Researcher: How does a small helical binder grip a surface where greasy patches lie among charges and exposed loop backbone? The target is the DNA binding domain protein of a 6-O-methylguanine DNA methyltransferase from the Terrabacteria group.

Target sequence: MDALMTFDESVYAAVRLIPRGRVATYGQIALLCGNPRASRAVGWALRRNPSPGAEIPCHRVVNREGRLAPAFAFGGPGAQRDLLEAEGVPFFADGRVDLKRCAWYGPKEGGSV

Starting minibinder: SKEEIEIIRILIKKASSALRFLREMLKRGPKSKKERENIEEAINMLIDLIIQLIRELERREAQ

Co-folded model of the target and the binder:
């Protein structure tokens, strides 16, 4: 059953499920896709996404500290932040997303996923 | 749609496999208290994600 869906395809499908105004970490997407250790592979899959439109909301994926992707990933400085702020995602002053307020599900304090 | 529903079912199966893997890691003995806590946290997060997938499936099936 699962062999009919590539890893990249499962990443895109999982990311499409992140609600507007919520975020998930790369590690959380890797868990959902059946590969708990595949956080880097999630990042590469999102970089390979050829859809520049909003079909795959790649901007809703952040690292486990709430930090955004490098600027080149979304076409310029601040682009990911602008998209997330338009959705109501809260940020700390240092530029990290406030994961406690907007994670797709609530991460525990100090978690490594 | 029927395609989206099937995709969600596949993701639930993948997430369930990841959960089994994490439980096996606990069974084999974590190397440290911190590693044990990290694995337990990942398990709790994964259960939460599976619940969210089930809710999403129910929402789409009601349409």
């Amino acid at each position: 059953m699962d062999a009919l869906m590539t890893f990249d395809e499962s990443v895109y499908a999982a990311v499409r499920l992140i609600p507007r105004g919520r975020v998930a970490t790369y590690g959380q997407i890797a868990l959902l896709c059946g590969n708990p250790r595949a956080s880097r592979a999630v990042g590469w899959a999102l970089r390979r996404n050829p859809s520049p439109g909003a079909e795959i909301p790649c901007h809703r994926v952040v690292n486990r500290e709430g930090r955004l992707a490098p600027a080149f990933a979304f076409g310029g400085p601040g682009a990911q932040r602008d998209l997330l702020e338009a959705e109501g995602v809260p940020f700390f002053a240092d530029g990290r997303v406030d994961l406690k307020r907007c994670a797709w599900y609530g991460p525990k304090e100090g978690g490594s996923v | 749609s029927k395609e989206e529903i099937e995709i969600i079912r596949i993701l639930i199966k993948k997430a369930s496999s990841a959960l089994r893997f994490l439980r096996e890691m606990l069974k084999r003995g974590p190397k440290s208290k911190k590693e044990r806590e990290n694995i337990e946290e990942a398990i709790n997060m994964l259960i939460d994600l599976i619940i969210q997938l089930i809710r999403e499936l129910e929402r789409r099936e009601a349409q």

Modeller: It must bury nonpolar surface without stranding polar groups. Initially, binder helix 1 runs past target L17, L32 and P36, while helix 2 covers target L31, L32, W104 and Y105. Every structure and outcome here is computed, and none has been measured experimentally.

Researcher: Mutations are all in the binder, each trial building on the best design so far, the baseline. What does E6→K/E41→K/L53→F do?

Modeller: Neither glutamate has a steady partner, while L53 rests on target L32. The variant ranks worse and cannot be placed with confidence. Phenylalanine may crowd that spot, but the charge reversals could also be responsible.

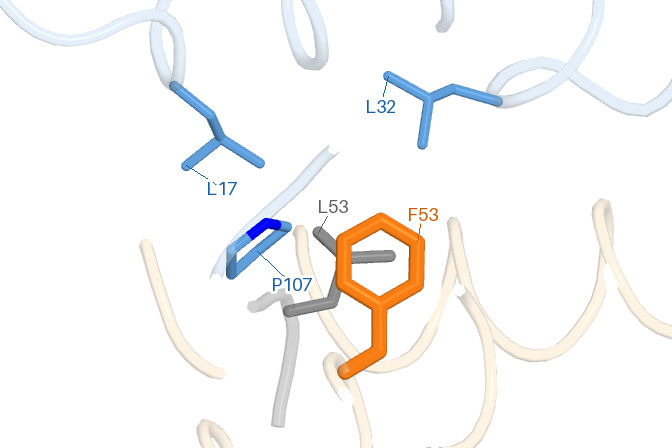
L53→F near target L17, L32 and P107, with the old side chain gray, the new one orange and target residues blue. These views use one predicted model apiece and draw its polar contacts as dashes; the text goes by what most predictions agree on, which may be fewer bonds.

Researcher: And E41→H/E56→M/R60→F?

Modeller: Of these helix 2 residues, only R60 reaches the target, grazing L17. Predicted affinity is lower. The pose is uncertain, and the contacts don't explain the loss.

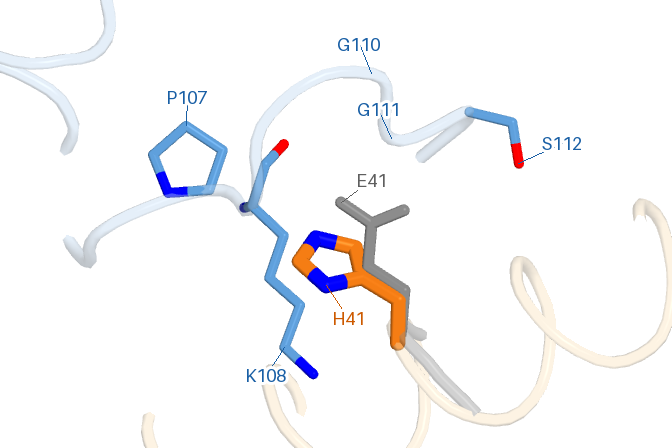
E41→H, overlaid on the baseline pose, with target P107, K108 and S112.

Researcher: What about I10→K/E41→L?

Modeller: I10, on helix 1, lies against target M5, and E41 is free. This is a poorer predicted binder, with no reliable pose. Lysine may suit methionine badly, though the mutations aren't separated.

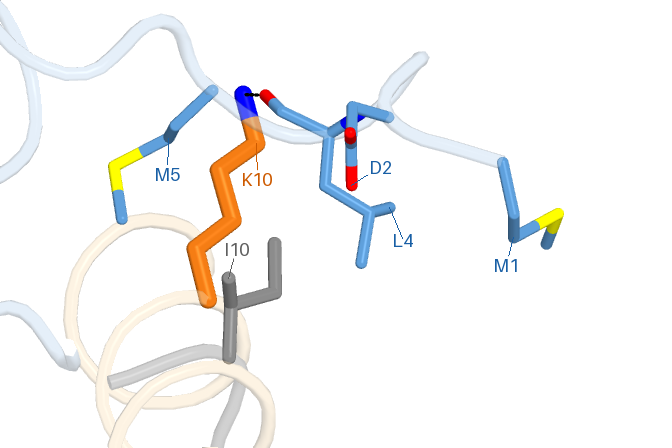
I10→K beside target M1, D2, L4 and M5.

Researcher: How does I7→F/I8→Q fare?

Modeller: I7 brushes target M5 and A13, and I8 leans on target L17. The pair comes out behind in the prediction, without a dependable placement. Added bulk or lost nonpolar contact could explain it.

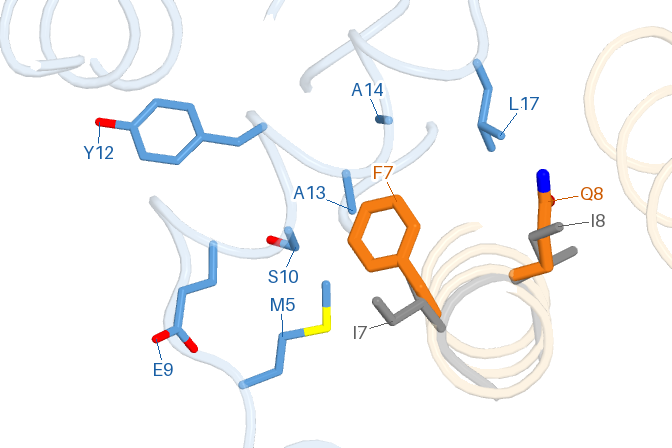
I7→F/I8→Q, overlaid on the baseline pose, near target M5, A13 and L17.

Researcher: And A15→S/E41→I/L53→R?

Modeller: A15 and L53 meet target L32 from different helices, while E41 has no partner. The variant is inferior by the score, and its pose is unresolved. Polar groups around that leucine may be costly to bury.

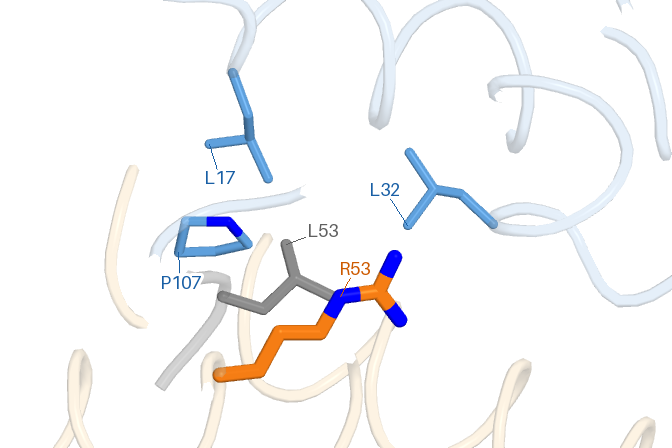
L53→R with target L17, L32 and P107.

Researcher: What happens with E41→H/L49→Y?

Modeller: Unlike the free E41, L49 nestles among target L32, W104 and Y105. The design ranks worse, with no trustworthy pose. Tyrosine's hydroxyl might lack a partner there. Still, every variant so far that changes E41 has fallen behind, so its share is unknown.

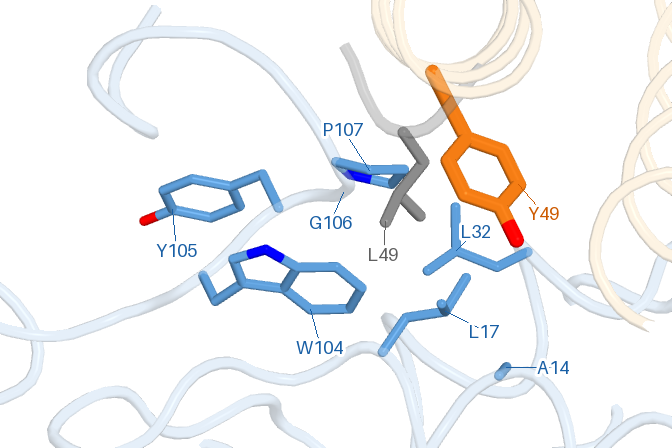
L49→Y among target L32, W104, Y105 and G106.

Researcher: What of A15→T/L49→F/Q52→N?

Modeller: A15 touches target L32, L49 sits in that same nonpolar cluster, and Q52 skims target W104. Predicted affinity is higher, and this becomes the baseline.

T15 stays against target L32. F49 contacts target Q28, L32, Y105 and G106, while N52 hydrogen bonds to the backbone of target Y105 and lies along G106, P107 and K108. Elsewhere, binder I7 replaces L11 against target A13, binder M45 shifts from target Y105 to L31, and binder L53 reaches target P107. A ring without a hydroxyl and a short amide plausibly fit this loop, but no mutation can be credited alone.

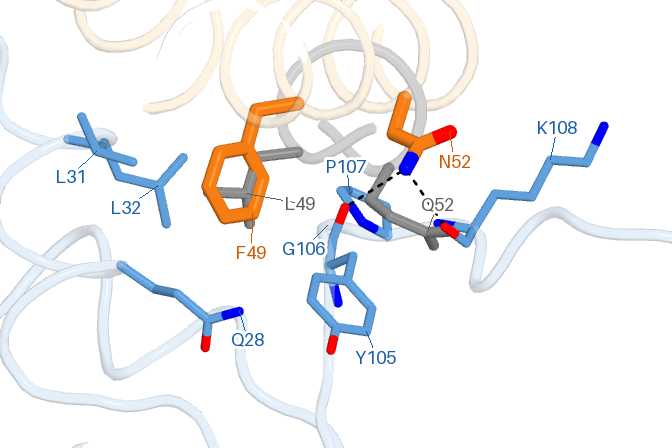
L49→F/Q52→N with target Q28, L32 and Y105 through K108.

Researcher: From there, E4→D/N52→I?

Modeller: E4, originally in a salt bridge with target R16, now only grazes it. N52 supplies the backbone hydrogen bond. The result is a far poorer predicted binder that cannot be placed reliably. Isoleucine's side chain cannot make that bond, a likely cause, although D4 may contribute.

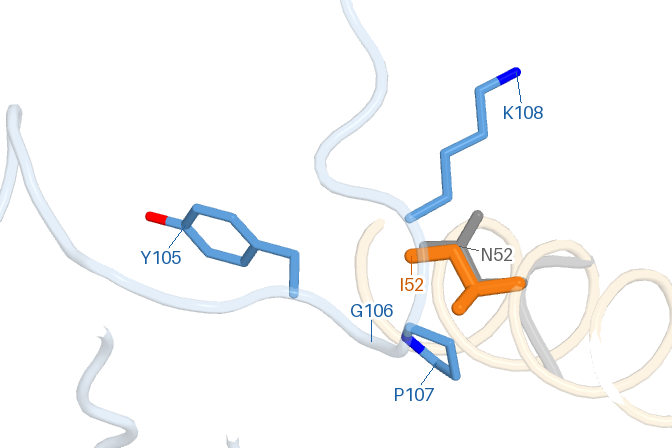
N52→I, overlaid on the baseline pose, beside target Y105 through K108.

Researcher: And I10→E alone?

Modeller: I10 currently touches target D2 and M5. Predicted affinity is far lower, and the pose becomes uncertain. Glutamate probably gives up nonpolar contact with the methionine while bringing like charge near the aspartate.

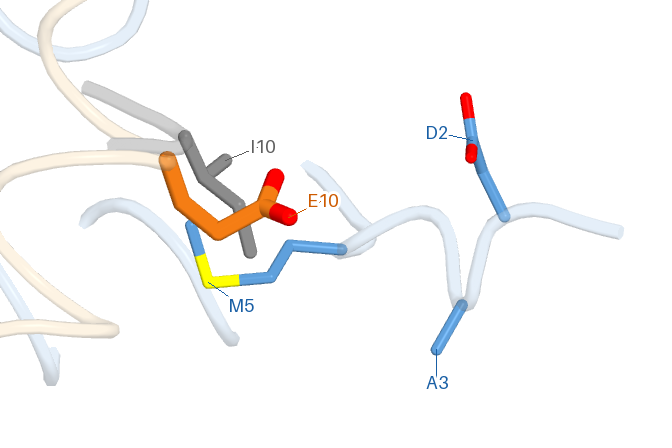
I10→E near target D2, A3 and M5.

Researcher: What does D48→I do?

Modeller: D48, on helix 2, makes only glancing contact with target Y105. The mutation comes out far ahead in the prediction and is carried forward. I48 also just skims the tyrosine, but binder M45 regains contact with it. Removing a charge beside the ring, or improving helix stability, may matter more than direct contact.

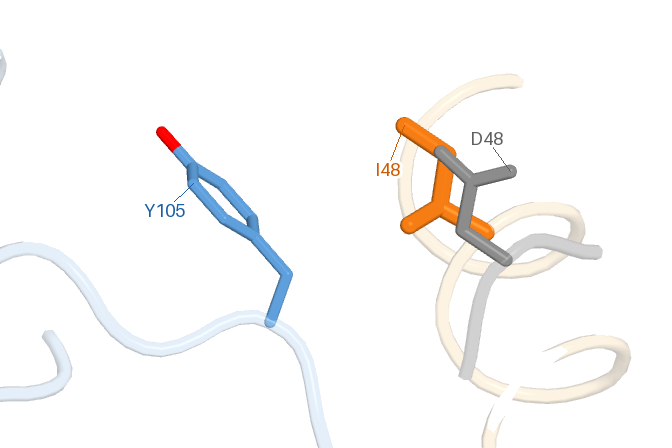
D48→I beside target Y105.

Researcher: How about I48→R/N52→Q?

Modeller: I48 brushes target Y105, and N52 bonds to its backbone. This ranks far worse, with no dependable pose. Charge returns to position 48, and the longer amide may overshoot its partner; either could hurt.

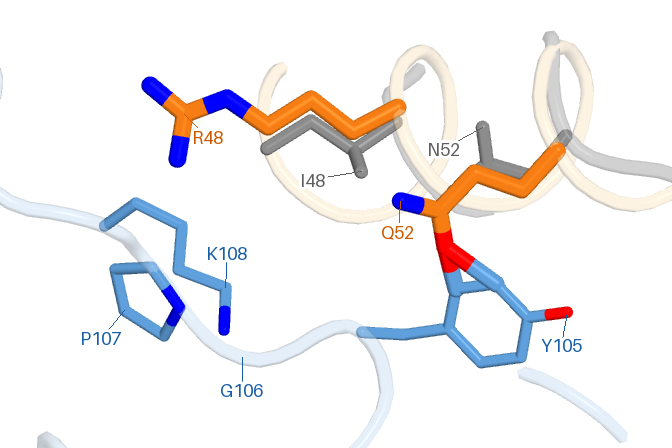
I48→R/N52→Q with target Y105 through K108.

Researcher: And A42→V?

Modeller: A42, on helix 2, sits against target L31. Valine is far inferior by the score and leaves the placement unresolved. There is probably no room for its branches, and valine also favors helices less than alanine does.

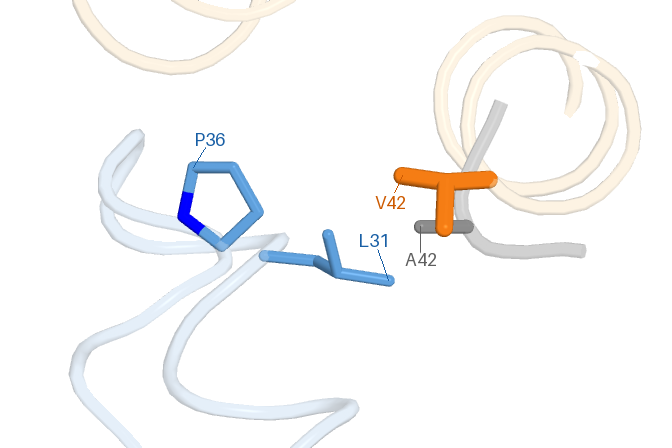
A42→V near target L31 and P36.

Researcher: What comes of K13→R/M45→T?

Modeller: K13 has no lasting partner, while M45 spans target Q28, L31 and Y105. The variant is a better predicted binder and becomes the baseline. R13 forms a salt bridge with target D2. T45 keeps L31 and Y105, and binder F49 gains target W104. The charge pair could help, as could extra room for the ring, but their effects aren't separated.

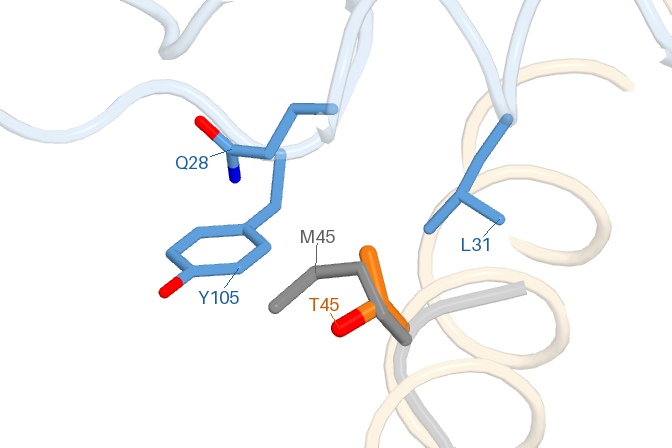
M45→T with target Q28, L31 and Y105.

Researcher: And I10→V?

Modeller: I10 rests on target M5. Predicted affinity is essentially unchanged, so isoleucine stays. V10 touches target D2 and M5. Beside the lysine and glutamate results, this suggests that nonpolar character matters more here than exact size.

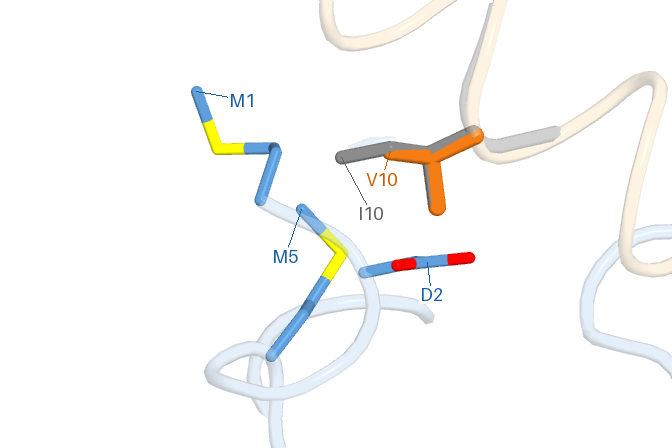
I10→V beside target M1, D2 and M5.

Researcher: What about R20→K/N38→D?

Modeller: Neither residue engages the target consistently. The design ranks about level, and the baseline stands. K20 remains free and D38 only grazes target R64, apparently too little for the opposite charges to matter.

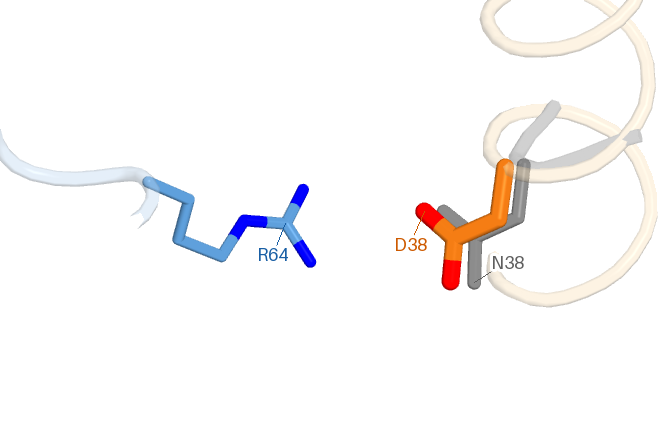
N38→D near target R64.

Researcher: And T45→L/I48→L/R59→N?

Modeller: T45 contacts target L31 and Y105, I48 now lies against Y105, and R59 skims target E109. The variant comes out far behind in the prediction. Both leucines keep those partners, but N59 loses its contact and binder F49 loses target W104. That ring contact was also absent with M45, so a larger residue at 45 may displace F49, though these modest changes don't fully explain the drop.

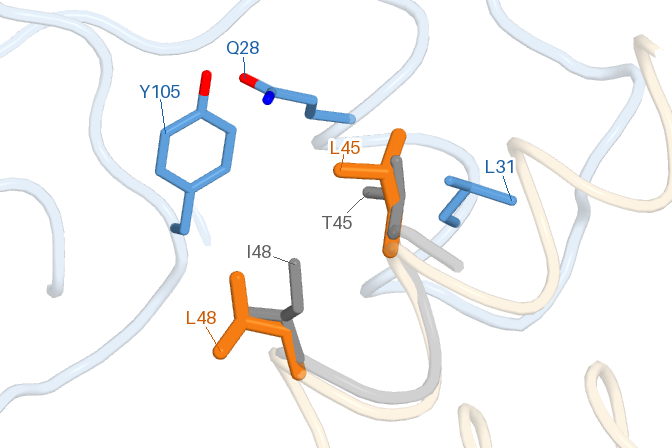
T45→L/I48→L with target Q28, L31 and Y105.

Researcher: Which design is best overall?

Modeller: The one carrying K13→R/A15→T/M45→T/D48→I/L49→F/Q52→N. It ranks far better than the start, with a confidently predicted interface.

Final sequence: SKEEIEIIRILIRKTSSALRFLREMLKRGPKSKKERENIEEAINTLIIFIINLIRELERREAQ

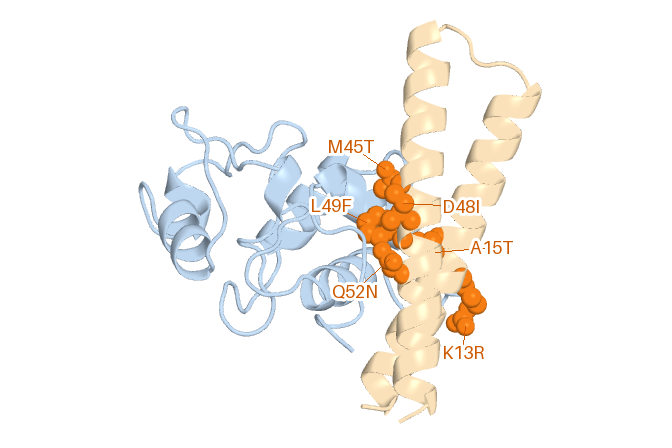
The final complex, with the target pale blue, the binder pale orange and side chains that differ from the start as orange spheres.

Researcher: So what does this target want from a binder?

Modeller: The predictions favor a close nonpolar fit around target L31, L32 and Y105. Binder L11 and T15 cover target L32, while a small A42, a compact T45 and L46 meet target L31. Phenylalanine at binder 49 reaches target L32, W104 and Y105, with isoleucine at 48 alongside the tyrosine. Binder 10 suits isoleucine or valine against target M5, and binder A18 and L22 cover target P36.

The favored polar contacts are a short amide at binder 52 for the target Y105 backbone and arginine at binder 13 for target D2, though both arrive with other mutations.

The clearest things to avoid are acidic residues at binder 10 or 48 and branching at 42. Grouped trials also caution against positive charge at 10 or 48, replacing N52, enlarging T45 and putting tyrosine at 49.